# A minibinder against a Pseudoalteromonas HPt domain

The starting design is a 76-residue minibinder that rests its second and third helices against a largely helical face of its target, an HPt domain-containing protein from Pseudoalteromonas. All structures and binding changes here are computed, not measured in a lab.

Target sequence: MINQATFSQLQQDVGEQLAIQLLEVYLTESLELIKKLDIDSPQDVLEITAHSLKSSSRSYGALELASLCEKIEHQVKIGGVNAEVSTLITDVHAQSLVTFSHARELIDSTC

Starting binder: MSELERELEEIFEKLYEKAGSSFRVLSLFESGFKEYAKEGDKERIKRAFRVMARYFDGRPEYEEVRKEVLKILKKL

Predicted complex (target, then binder):
Amino acid sequence: MINQATFSQLQQDVGEQLAIQLLEVYLTESLELIKKLDIDSPQDVLEITAHSLKSSSRSYGALELASLCEKIEHQVKIGGVNAEVSTLITDVHAQSLVTFSHARELIDSTC
Amino acid sequence: MSELERELEEIFEKLYEKAGSSFRVLSLFESGFKEYAKEGDKERIKRAFRVMARYFDGRPEYEEVRKEVLKILKKL
């Protein structure tokens, strides 16, 4: 879910219209990034992708998604790709459906 | 065209030189900054530059443009 306080601050900083346009770019980029969070991806791809999605998700208030990405990044670094990482990947995909649906709703409400 | 609008055009020319894969995002920011300049809203321009630096943080492909944005913020 997109945190209301975080997104409201972005809207206040750059205006409502630009904030929505930036959210649209976030959604487009994140739909591609989430595909790379795959148990069959190389470890370095998982680390880089999780780091990138964590950072961008924090910027838009997708805090639950960012937390899961942080856990994936951490766990892969210390233990490689294992059963715990596989569970986290399942969880991050499930959370992404909720978060990206909410982002889409916010974008569409201004159209 | 105001002096603020001219200054922003010069800044964005430099940013576009560093853009790489960030060109679309830069054009969105430029469009918004031009509206702020028409309104004379210097404080929002500063906040928008800080948001821009944050947007480029965390990905290597954006690092060159992020460094340029940080240099611009020091001058504001």

On binder helix 2, L28 lies against target Q21, F29 covers target L18 and L22, and Y36 hydrogen-bonds to the backbone of target V14. On helix 3, R44 also meets target V14, R47 forms a salt bridge with target D13, and V51 nestles among target L10, D13 and V14. Farther along, binder Y55 and the loop residue R59 engage target E29.

Each mutant is built from, and compared with, the template: the best design so far.

## The two contact helices and the adjoining loop

Quick check on F29→N with Y36→H: gain, loss, or wash?

Result: A predicted wash, so the template stays. N29 still lies against target L18 and L22, and H36 keeps the backbone hydrogen bond to target V14, though not the packing. Binder L28 and V51 lose packing too, while new contacts appear, including hydrogen bonds from S31 to target Q21 and from R47 to the backbone of target D13. These may offset the losses.

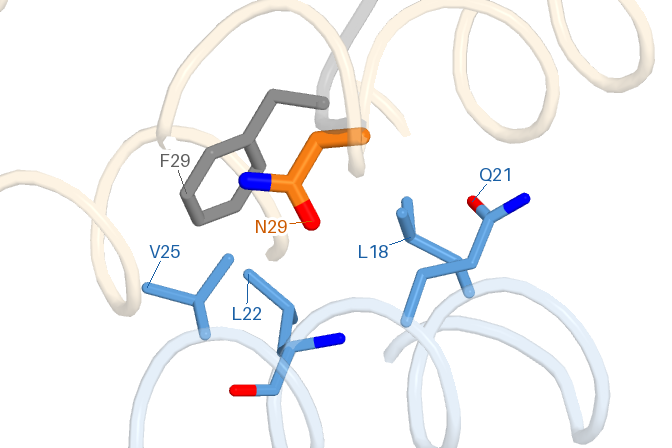
F29→N, with the old binder laid onto the new pose: old side chain gray, new one orange, and target L18, Q21, L22 and V25 blue. In every panel, a dashed line is a polar contact in that particular model; the discussion ignores those that don't recur across predictions.

Imagine the template with only V51→I and D57→S changed. How would its affinity compare?

Result: Predicted affinity is lower. V51 fits against target L10, D13 and V14, while D57 only grazes target S55. The mutant cannot be placed reliably, so crowding by the larger isoleucine is only a guess.

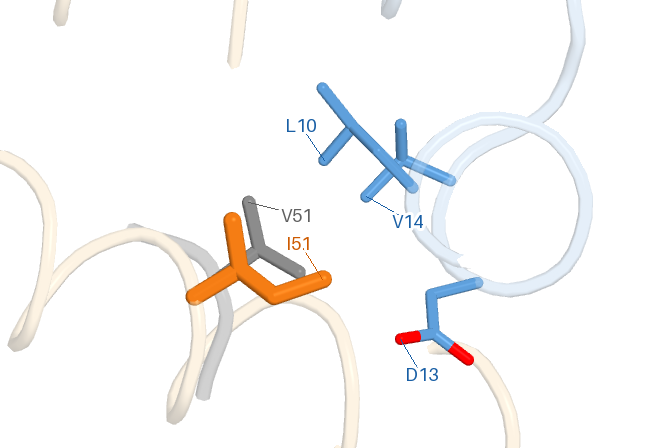
V51→I beside target L10, D13 and V14.

May I ask whether D57→E, G58→A and R59→H together loosen the binder's hold?

Result: No, the predicted hold becomes far firmer, and this mutant is the new template. Where glycine only brushed the target, A58 packs against target S55 and S56, and its backbone hydrogen-bonds to target S52. H59 trades the salt bridge with target E29 for a hydrogen bond, E57 makes no lasting contact, and Y55 stops packing against target Y60. Alanine's methyl group plausibly suits these small serines, though no single mutation can take the credit.

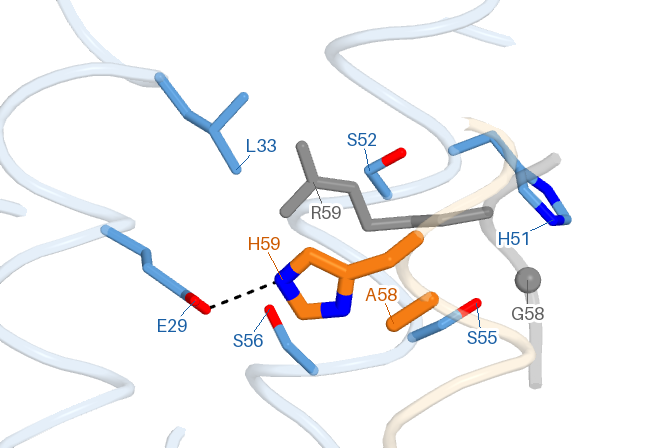
G58→A and R59→H with target E29, H51, S52, S55 and S56.

Do F29→V and V51→Y undermine what the template already does well?

Result: Yes, predicted binding suffers badly, and no dependable pose emerges. Valine offers less surface than F29 to target L18 and L22, while tyrosine may be too large for V51's place against target L10 and V14.

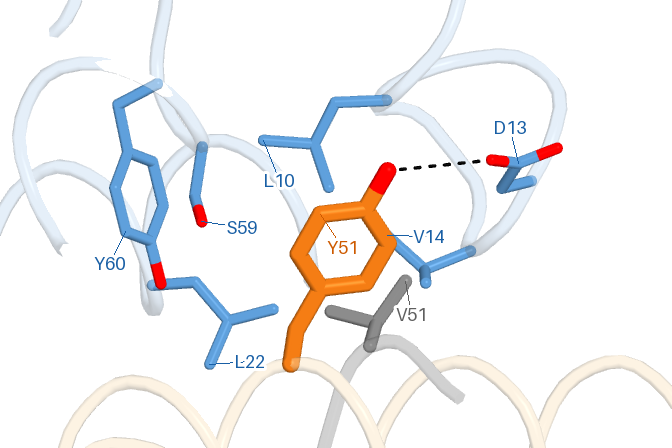
V51→Y among target L10, D13, V14, L22, S59 and Y60.

## Facing the target's acidic residues

I need a binder at least as good as the template. Does A48→K with Y55→I clear that bar?

Result: No, it is predicted to fall far short, and the binder sits differently. A48 lay at the edge of target D13 and V14, but K48 forms a salt bridge with target E29. I55 cannot supply tyrosine's hydrogen bond to that glutamate and only skims target L18, Q21 and V25. The new charge pair apparently fails to make up for the original arrangement.

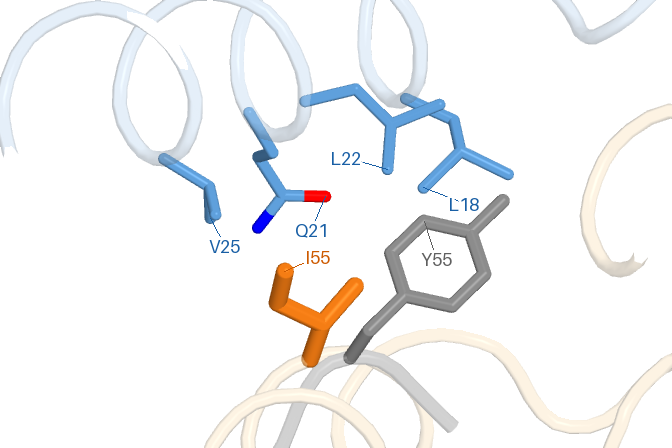
Y55→I near target L18, Q21, L22 and V25, with the old binder laid onto the new pose.

R47→K with Y55→F: gain, loss, or wash?

Result: A large predicted loss, with no trustworthy pose. In the template, R47 pairs with target D13 and hydrogen-bonds to the backbone of target Q12, while Y55 bonds to target E29. Lysine keeps the charge but lacks arginine's spread of hydrogen-bond donors, and phenylalanine lacks the hydroxyl. Either difference could matter.

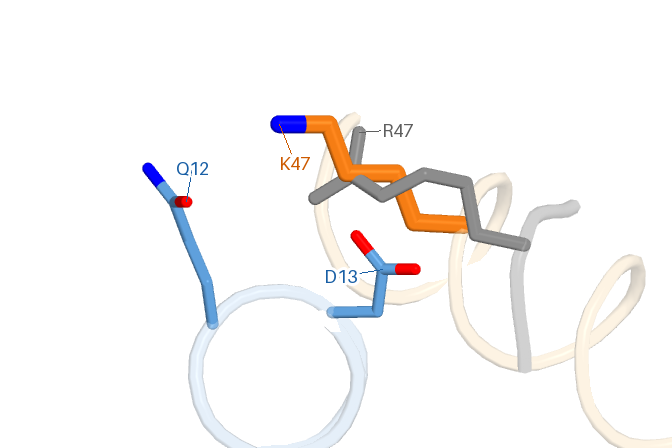
R47→K beside target Q12 and D13.

Suppose the template carries R44→Q and V51→Y. What happens to its affinity?

Result: Modelled affinity is much lower, and the binder's placement is uncertain. R44 has only a glancing contact with target Q12 and D13, whereas V51 presses against target L10 and V14. A second setback involving tyrosine at 51 suggests that its bulk is at fault.

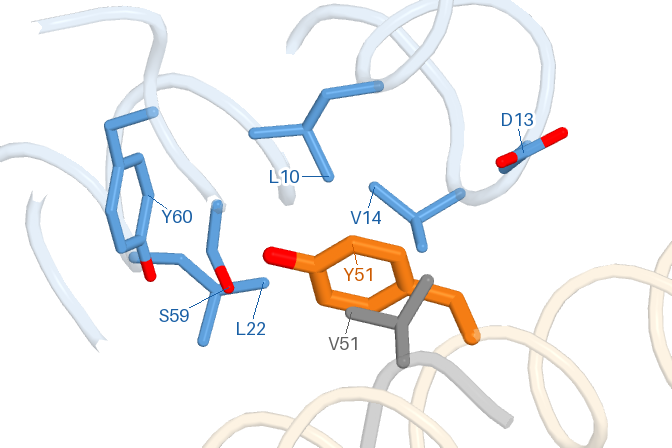
V51→Y with target L10, D13, V14, L22, S59 and Y60.

## Around target V14 and L18

Does G32→Q with R44→Q reduce the binder's hold?

Result: No, the computed hold is firmer, and both mutations join the template. Glycine had no consistent contact, but Q32 reaches target V14 and L18, probably using its methylene groups to cover their nonpolar surfaces. Q44 hydrogen-bonds to the backbone of target Q12 and D13, a job well suited to an amide. Binder Y36 gains a bond to the backbone of target G15, while R47 loses its bond to target Q12.

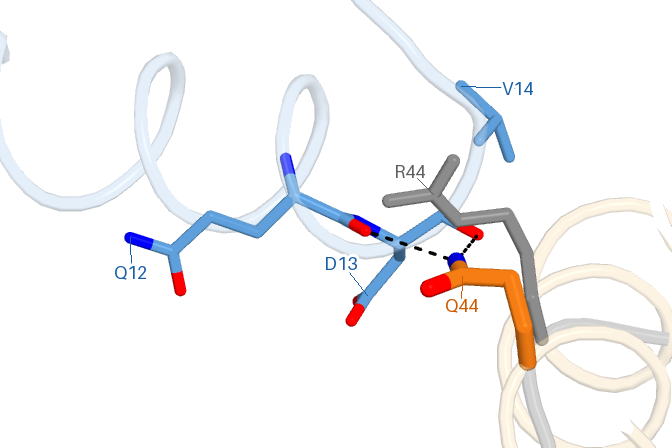
R44→Q beside target Q12, D13 and V14.

Does S31→P undermine the template's strengths?

Result: No, it builds on them with better predicted binding and is carried forward. Neither serine nor proline at this helix 2 position keeps in contact with the target, so contacts do not explain the gain. Proline restricts the backbone and might adjust the helix's shape.

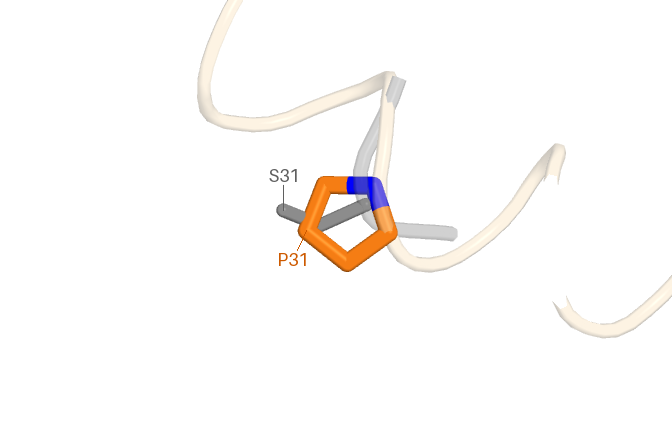
S31→P, with no target residue close enough to be drawn.

Is a mutant with L28→M, Q32→A and I45→V at least as good as the template?

Result: No, its predicted binding is far weaker, and its pose is unresolved. The mutations alter L28, which lies against target Q21, and shorten Q32, which covers target V14 and L18. Binder I45, on helix 3, has no regular target partner, so any effect there is probably indirect.

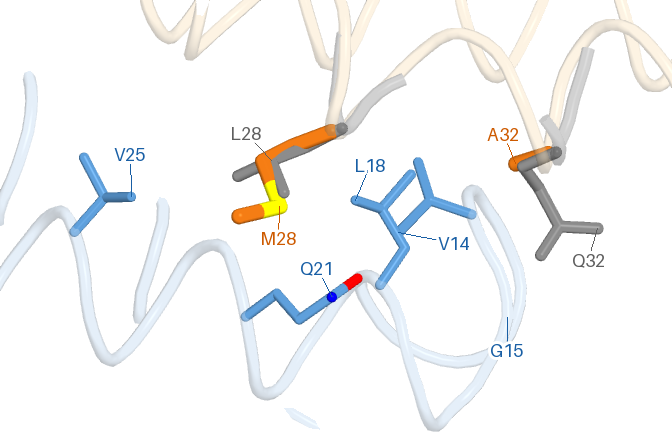
L28→M and Q32→A near target V14, G15, L18, Q21 and V25, with the mutant laid onto the template's pose.

And Q32→A alone: gain, loss, or wash?

Result: A predicted loss. Alanine no longer reaches target V14 and scarcely meets target L18, which supports a role for glutamine's length. The drop is smaller than the triple mutant's, suggesting that L28→M, I45→V or both add harm there.

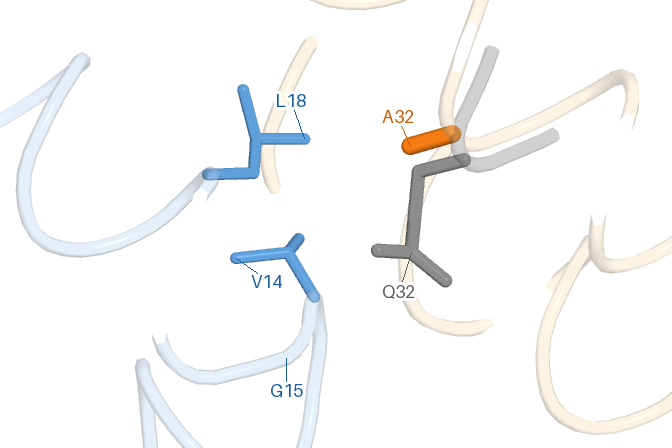
Q32→A facing target V14, G15 and L18.

Picture the template with L28→A, F29→M and V51→F. Where would its affinity stand?

Result: Far lower in the prediction, with no reliable placement. Alanine shortens the side chain facing target Q21, methionine replaces the ring on target L18 and L22, and phenylalanine adds bulk against target L10, D13 and V14. Crowding at 51 again fits, but is not isolated.

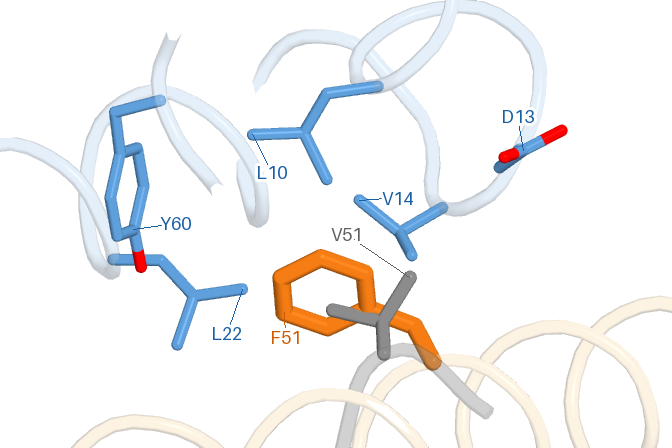
V51→F among target L10, D13, V14, L22 and Y60.

## Along helix 3 and across to helix 2

Would A48→V with E57→T weaken the hold on the target?

Result: Yes, the predicted hold is reduced. V48 gains packing against target V14, but binder Y36 loses its hydrogen bond to that residue's backbone, and V51 loses contact with target D13. T57 also gives up a faint contact with target H51. The larger side chain at 48 may displace more useful interactions.

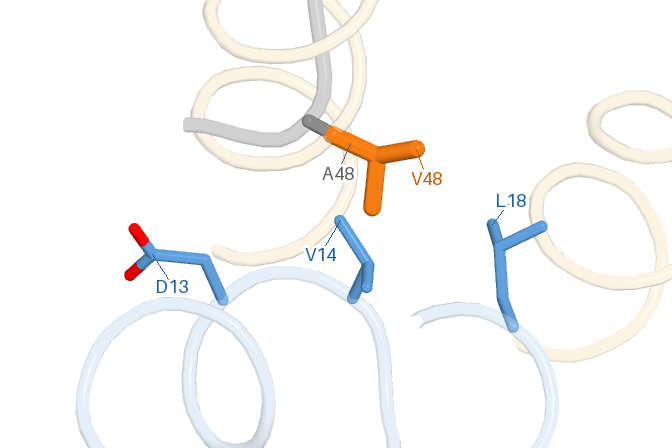
A48→V beside target D13, V14 and L18.

Do V51→A and A58→I undercut the template?

Result: Yes, severely by prediction, leaving the pose in doubt. Alanine may underfill the space beside target L10, D13 and V14. Isoleucine may be too bulky for A58's close approach to target S52, S55 and S56.

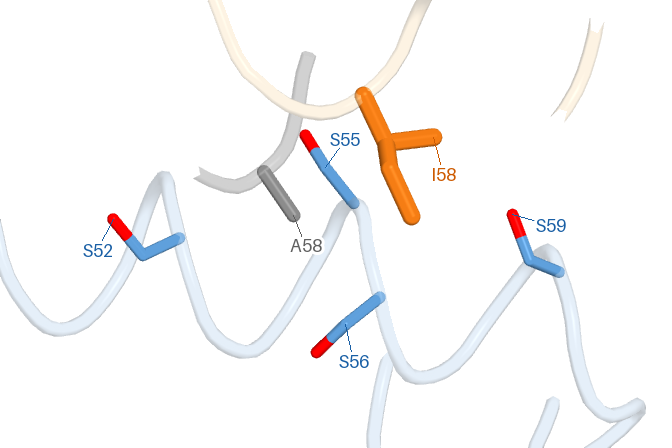
A58→I with target S52, S55, S56 and S59.

If the template sets the bar, does K38→A with R54→A reach it?

Result: Yes, predicted binding about matches, and the template is unchanged. Binder position 38 has no stable target contact either way. A54 gives up a salt bridge to target D13 and only brushes target S59. That bridge seems dispensable, perhaps because binder R47 pairs with the same aspartate.

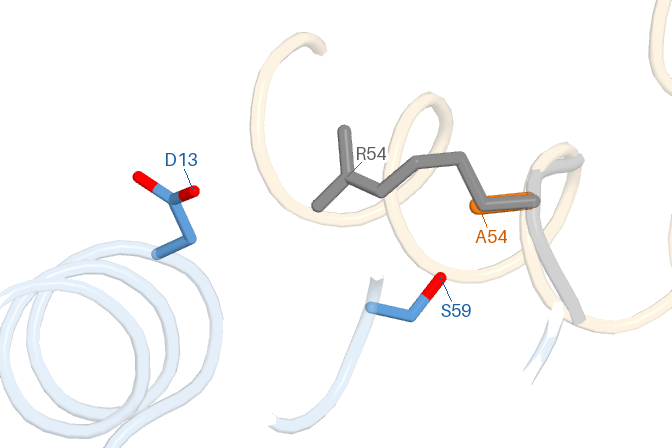
R54→A near target D13 and S59.

What about V25→E with F29→S in the binder: gain, loss, or wash?

Result: A large predicted loss, without a credible pose. Binder V25 lightly touches the target's own V25, so glutamate may bring charge to a nonpolar spot. Serine may be too short to cover target L18 and L22, which both phenylalanine and asparagine reach.

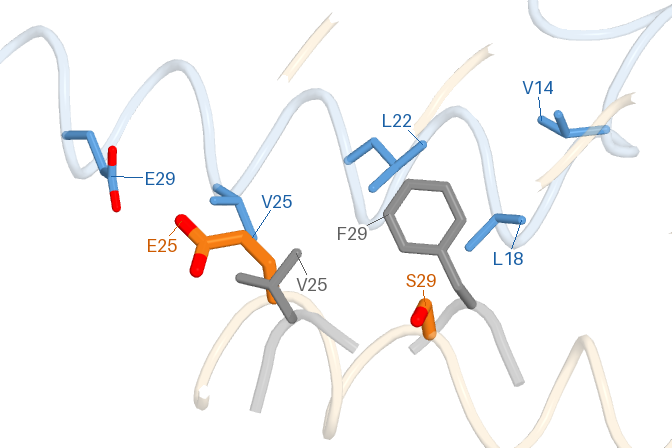
Binder F29→S and V25→E with target V14, L18, L22, V25 and E29.

## The whole interface

The best design is the S31→P mutant, which also carries G32→Q, R44→Q, D57→E, G58→A and R59→H. It is predicted to bind far better than the start, with a confidently modelled interface.

Final binder: MSELERELEEIFEKLYEKAGSSFRVLSLFEPQFKEYAKEGDKEQIKRAFRVMARYFEAHPEYEEVRKEVLKILKKL

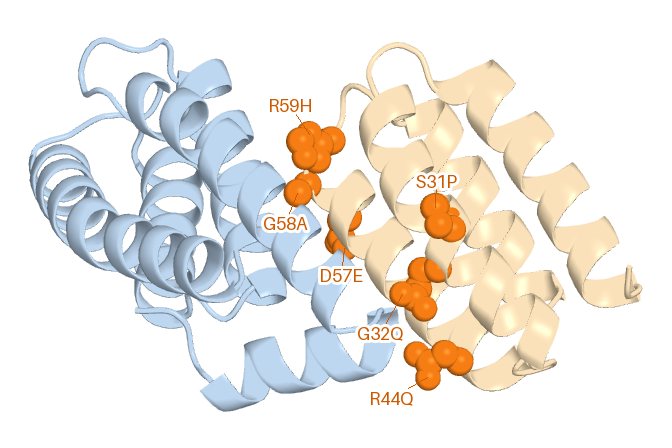
The final complex, with the target pale blue, the binder pale orange and side chains that differ from the start as orange spheres.

What does this target want from a binder? The predictions favor close coverage of target L10, V14, L18 and L22, supplied by binder F29, a long side chain such as Q32, and a compact V51, with L28 alongside on target Q21. Every mutant replacing V51 fares worse, although each carries other mutations. Proline at binder position 31 is favored without a direct contact.

Around that patch, they favor polar partners: binder Y36 and Q44 for the target backbone from Q12 to V14, R47 for target D13, and Y55 and H59 for target E29. A small alanine at 58 appears to suit the target's serines, while R54's salt bridge looks optional.

They disfavor shortening Q32 to alanine. Less certainly, since the mutations come in groups, they argue against bulk at binder positions 48, 51 and 58, a short side chain at 29, negative charge at 25, and loss of the hydrogen-bonding groups at 47 and 55.